# Fitting a nanobody to Salmonella typhi Fumarase D

This site on Fumarase D from Salmonella typhi mixes oily and charged surfaces. Its helices present leucines and valines among acidic and basic side chains, so a binder has to cover nonpolar surface without stranding polar groups away from water.

Target sequence: MTKPTKDDELYREMCRVVGKVVLEMRDLGQEPKYIVIAGVLRTALANQRIQRSALEKQAMETVINALARS

Starting nanobody: QVQLQESGGGLVQAGGSLRLSCTTSGRTFLVAAISWFRQAPGEEREFVGAIRWSGGSTYYADSVKGRFTISRDNAKNTFYLQMNSLKTEDTAVYYCAALNLLVDIDRPEGADYWGQGTQVTVSS

The two are predicted to dock like this:
Amino acid sequence: MTKPTKDDELYREMCRVVGKVVLEMRDLGQEPKYIVIAGVLRTALANQRIQRSALEKQAMETVINALARS
Amino acid sequence: QVQLQESGGGLVQAGGSLRLSCTTSGRTFLVAAISWFRQAPGEEREFVGAIRWSGGSTYYADSVKGRFTISRDNAKNTFYLQMNSLKTEDTAVYYCAALNLLVDIDRPEGADYWGQGTQVTVSS
Repeated sequence: MTKPTKDDELYREMCRVVGKVVLEMRDLGQEPKYIVIAGVLRTALANQRIQRSALEKQAMETVINALARS
Repeated sequence: QVQLQESGGGLVQAGGSLRLSCTTSGRTFLVAAISWFRQAPGEEREFVGAIRWSGGSTYYADSVKGRFTISRDNAKNTFYLQMNSLKTEDTAVYYCAALNLLVDIDRPEGADYWGQGTQVTVSS
């Protein structure tokens, strides 16, 4: 039986992060446009006062890069 | 780019009541919550309570639960902290803060935007 890879962990974390942003934006009545989601994630990452795991930071960065492509 | 202004602080006797206001202006469309913190001299900022921008769910520190109530007036872009049954240990500078998405509402580290603070002094 194989253990989950880091890529599997990263993908799950990316899904968690996107889901959280989308649901929080929905609560505010804001459309979850890709550019806005990326902006929310950039703002959250810029806050150096918040301790985030390396996995969460990597997931946030990966999502930003994927969503900023146009 | 949200600005916050507290008001309503002052001197009050123990057992009394006081209502603080936090007026918001600027870009608020991605503000997740307004949180109140307080800081006594020589102490770190302590979470008091918060209200979610949408839906109005409120959260309180155990030390103030049942005595303090947060509410909002959307017409005036103003949030209130009603403080009842005040104790001398409630003496502090009170701050309101705007919390963006993806941060913990009860930690000052998550706040990018702060008011200047308003002094509350509770005398015995």

Every structure here, like every gain, loss or tie, is computed rather than measured. Numbering runs sequentially along each chain, without an antibody scheme.

Initially, the nanobody's CDR1 and CDR2 loops meet the target around Leu28, Gln30 and Val40, while CDR3 spans the helices and the loop bearing Arg49. Each variant is built on, and compared with, the best sequence so far, the working design.

## Gly110Ser

For Gly110Ser in CDR3, the predicted effect on binding is unfavorable. The glycine only grazes target Asn47 and Ile50, and the serine variant cannot be placed reliably, so the contacts leave the loss unexplained. The working design is unchanged.

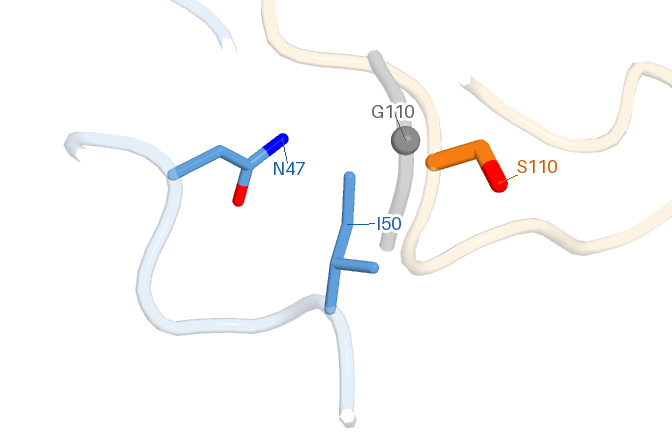
Gly110Ser with target Asn47 and Ile50, showing the old residue in gray, the new in orange and the target's in blue. In every panel, a dashed line is a polar contact in that particular model; the text follows the consensus of the predictions, so the two can differ.

## Phe29Thr

Relative to the working design, Phe29Thr in CDR1 seems to leave predicted complex formation about the same. Threonine gives up the ring's packing against target Gln30 but keeps the backbone hydrogen bond to it, suggesting that the ring adds little. Phenylalanine stays.

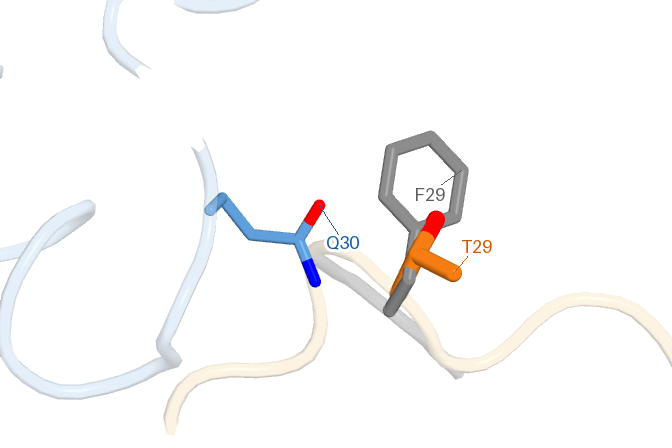
Phe29Thr with target Gln30.

## Arg107Leu

Arg107Leu in CDR3 is expected to make a poorer binder and is dropped. The arginine has no persistent target contact, and the variant has no dependable placement. An effect on loop shape is possible, but no contact accounts for the result.

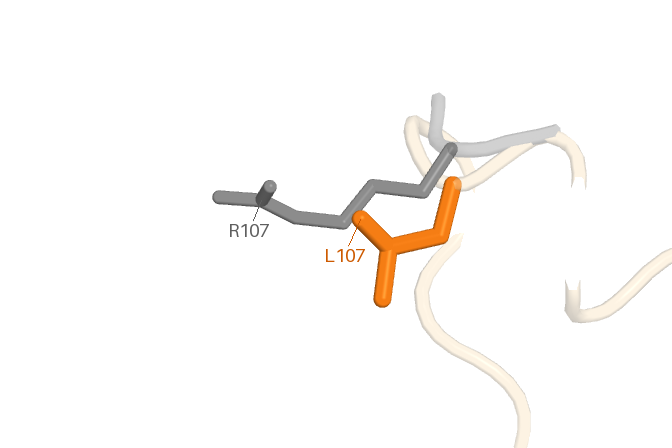
Arg107Leu, with no target residue near enough to draw.

## Leu30Glu

After Leu30Glu in CDR1, computed affinity is lower. Leucine rests against target Val40, whereas the glutamate variant finds no convincing fit. A carboxylate is costly to strip of water and probably suits this nonpolar neighbor poorly, so leucine stays.

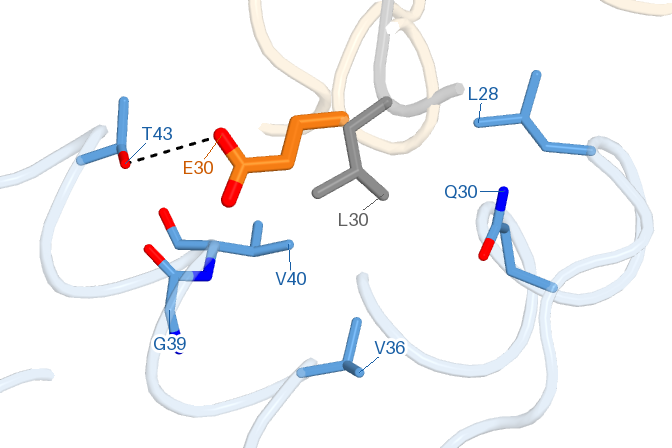
Leu30Glu with target Leu28, Gln30, Val36, Gly39, Val40 and Thr43.

## Asp112Gln

With Asp112Gln in CDR3, the computed verdict on binding is unfavorable. Aspartate forms a salt bridge with target Arg49, which the longer, neutral glutamine cannot reproduce. The variant's geometry is uncertain, but lost charge pairing is a plausible cause. Aspartate is retained.

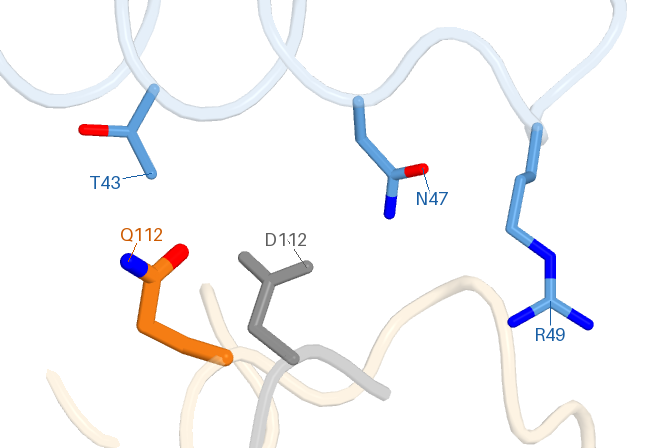
Asp112Gln with target Thr43, Asn47 and Arg49.

## Leu30Tyr

Leu30Tyr appears in the model to disfavor complex formation and is set aside. It exchanges the leucine against target Val40 for a broad, rigid ring, and no trustworthy arrangement emerges. Taken with glutamate, this suggests that shape matters here as well as polarity.

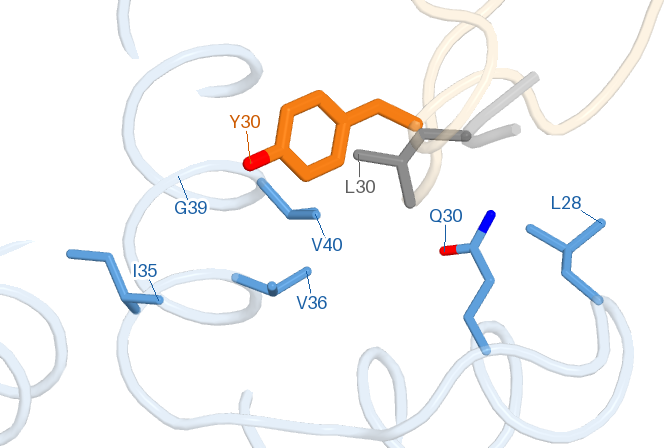
Leu30Tyr with target Leu28, Gln30, Ile35, Val36, Gly39 and Val40.

## Glu109Met

Glu109Met in CDR3 is predicted to bind less well than the working design. Glutamate lies against target Arg49 while its backbone hydrogen-bonds to Asn47 and Arg49. Methionine has the same backbone, yet the variant cannot be positioned with confidence. The negative charge may help hold this segment by the arginine, and glutamate stays.

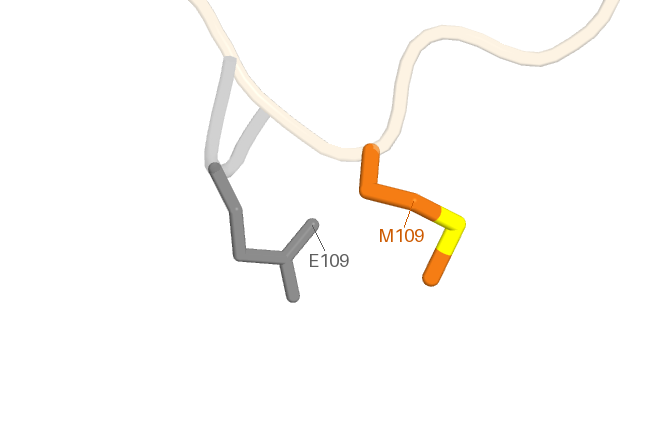
Glu109Met, with the old binder superimposed on the new pose and no target residue near enough to draw.

## Val31Ile

After Val31Ile in CDR1, predicted affinity is higher. Both side chains merely brush target Leu28, so the contacts do not explain the gain. Isoleucine keeps valine's branching and adds a carbon, which might improve packing within the nanobody. Ile31 joins the working design.

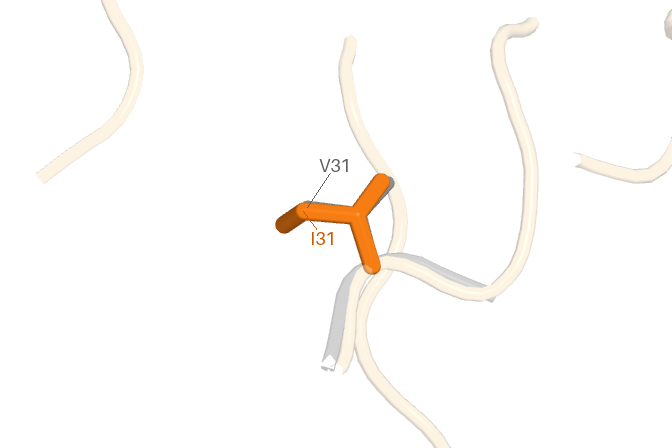
Val31Ile, with no target residue close enough to show.

## Leu102Tyr

For Leu102Tyr in CDR3, the predicted effect on binding is strongly favorable. Leucine sits against target Lys20, Val21, Val40 and Ala44. Tyrosine gives up Val40 but extends the packing to Val17, Leu41, Arg52 and Met60, and adds hydrogen bonds to Arg16 and Glu56. The backbone bond to target Glu24 survives, while that to Arg52 goes.

The pocket apparently suits a ring along its nonpolar walls and a hydroxyl among its charged residues. Tyr102 is carried forward.

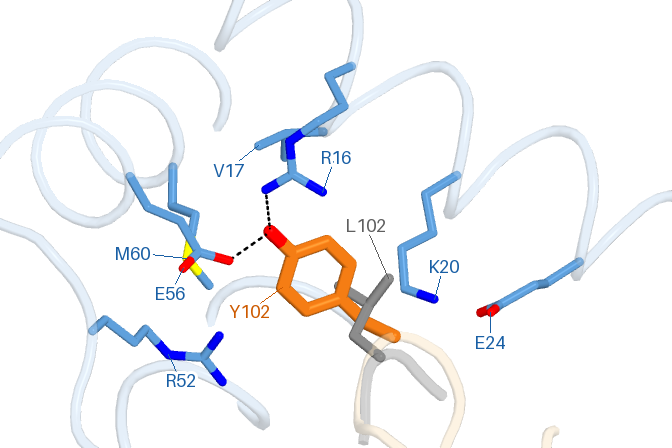
Leu102Tyr with target Arg16, Val17, Lys20, Glu24, Arg52, Glu56 and Met60.

## Tyr102Trp

Against the working design, Tyr102Trp is predicted to disfavor complex formation severely, leaving no reliable docking arrangement. Tryptophan lacks the hydroxyl that reaches target Arg16 and Glu56, and its fused rings may be too wide for the space by Val17, Val21 and Leu41. Tyrosine stays.

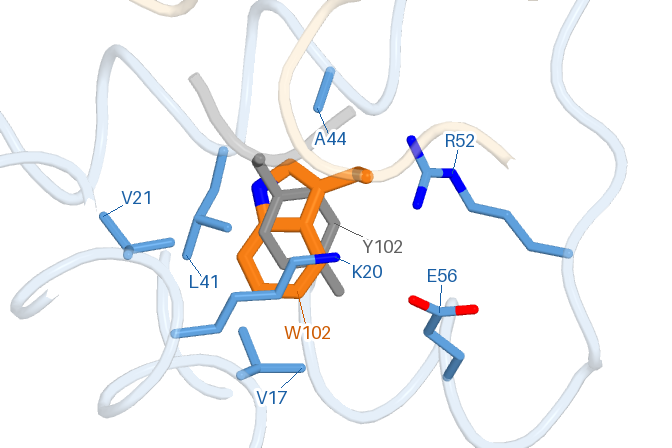
Tyr102Trp with target Val17, Lys20, Val21, Leu41, Ala44, Arg52 and Glu56.

## Leu101Met

Leu101Met in CDR3 is expected to give a poorer binder. Methionine keeps leucine's packing with target Glu24, Leu28 and Val40 and adds Met25, while binder Leu30 picks up target Val36. Binder Tyr102 gains a backbone hydrogen bond to target Lys20 but loses its bond to Arg16.

That loss, or the cost of ordering a more flexible side chain, may outweigh the added contacts. Leucine is retained.

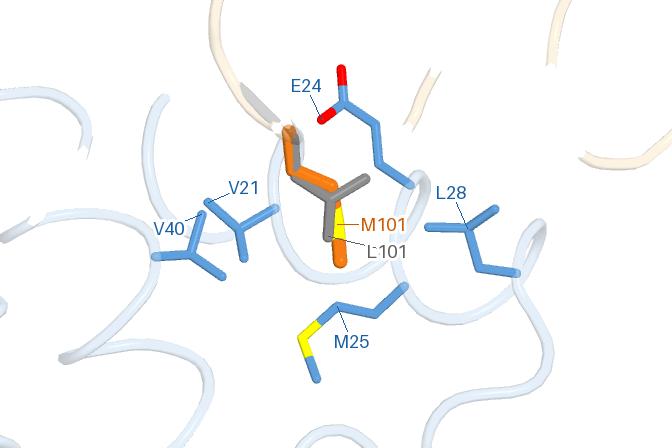
Leu101Met with target Val21, Glu24, Met25, Leu28 and Val40.

## Gly110Ser

After Gly110Ser, computed affinity is this time higher, and the mutation is kept. Serine, like glycine, only skims target Asn47, Arg49 and Ile50, so no new contact explains the gain. The nanobody has acquired Ile31 and Tyr102 since the earlier attempt, and perhaps now holds CDR3 in a way that accommodates the less flexible residue.

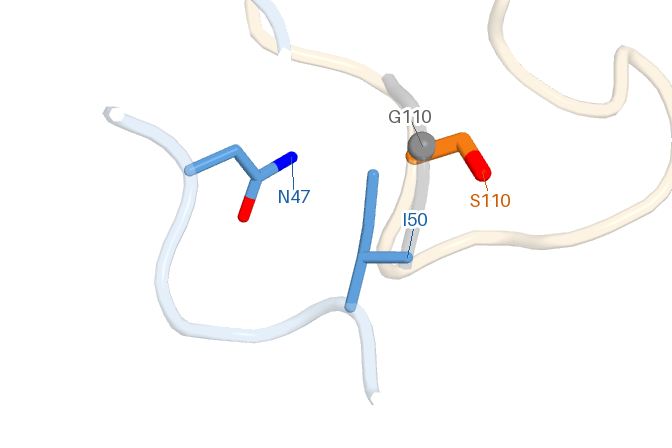
Gly110Ser with target Asn47 and Ile50.

## Leu30Trp

With Leu30Trp, the computed verdict on binding is strongly unfavorable. Leucine now makes only glancing contact with target Leu28, Gln30, Val36 and Val40, yet the tryptophan variant has no credible placement. As with tyrosine, bulk may be the trouble, since light contact need not mean spare room. Leucine stays.

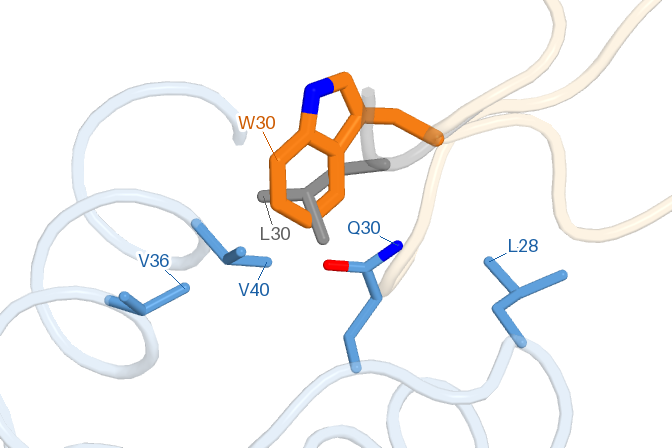
Leu30Trp with target Leu28, Gln30, Val36 and Val40.

## Tyr102Phe

Tyr102Phe seems to disfavor modelled complex formation sharply and is rejected. Phenylalanine preserves the ring's packing, adds target Ala44 and Arg52, and gains a backbone bond to Arg52, but the hydrogen bonds to Arg16 and Glu56 disappear.

Elsewhere, binder Leu30, Asn100 and Ser110 gain contacts with target Val36, Thr43 and Asn47, respectively, while binder Trp53 and Glu109 lose their packing against Leu28 and Arg49. Since the only chemical change is removal of the hydroxyl, that group appears central to tyrosine's advantage.

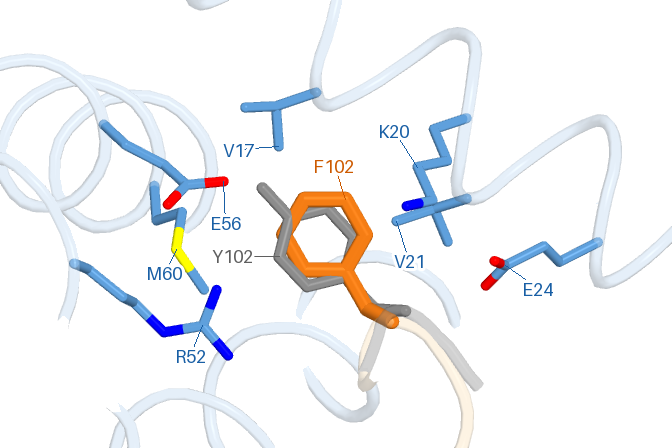
Tyr102Phe with target Val17, Lys20, Val21, Glu24, Arg52, Glu56 and Met60.

## The resulting design

The best design combines Val31Ile, Leu102Tyr and Gly110Ser. It is predicted to bind far better than the starting nanobody, with a confidently modelled interface.

Final sequence: QVQLQESGGGLVQAGGSLRLSCTTSGRTFLIAAISWFRQAPGEEREFVGAIRWSGGSTYYADSVKGRFTISRDNAKNTFYLQMNSLKTEDTAVYYCAALNLYVDIDRPESADYWGQGTQVTVSS

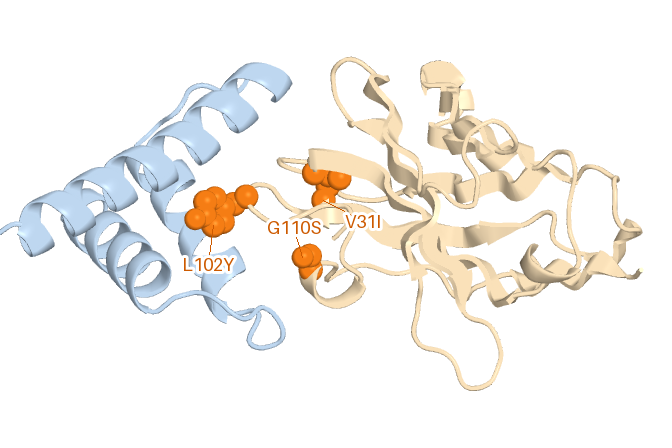
The final complex, with the target pale blue, the binder pale orange and the side chains changed from the start as orange spheres.

## What this target wants

Above all, the predictions favor tyrosine at binder position 102, with its ring against the target's helices and its hydroxyl reaching Arg16 and Glu56. Beside it they favor Leu101 over the nonpolar patch around target Leu28 and Val40, and the acidic Glu109 and Asp112 near target Arg49. Binder Trp53 and Ser54 also cover target Leu28, and Val103 meets Ile50, though alternatives there are untested.

In CDR1, the predictions prefer leucine at 30 and isoleucine at 31, while 29 accepts phenylalanine or threonine. Serine at 110 is favored only in the design already carrying Ile31 and Tyr102. They argue against phenylalanine or tryptophan at 102, methionine at 101, an acid or large ring at 30, leucine at 107, and the neutral replacements tried at 109 and 112.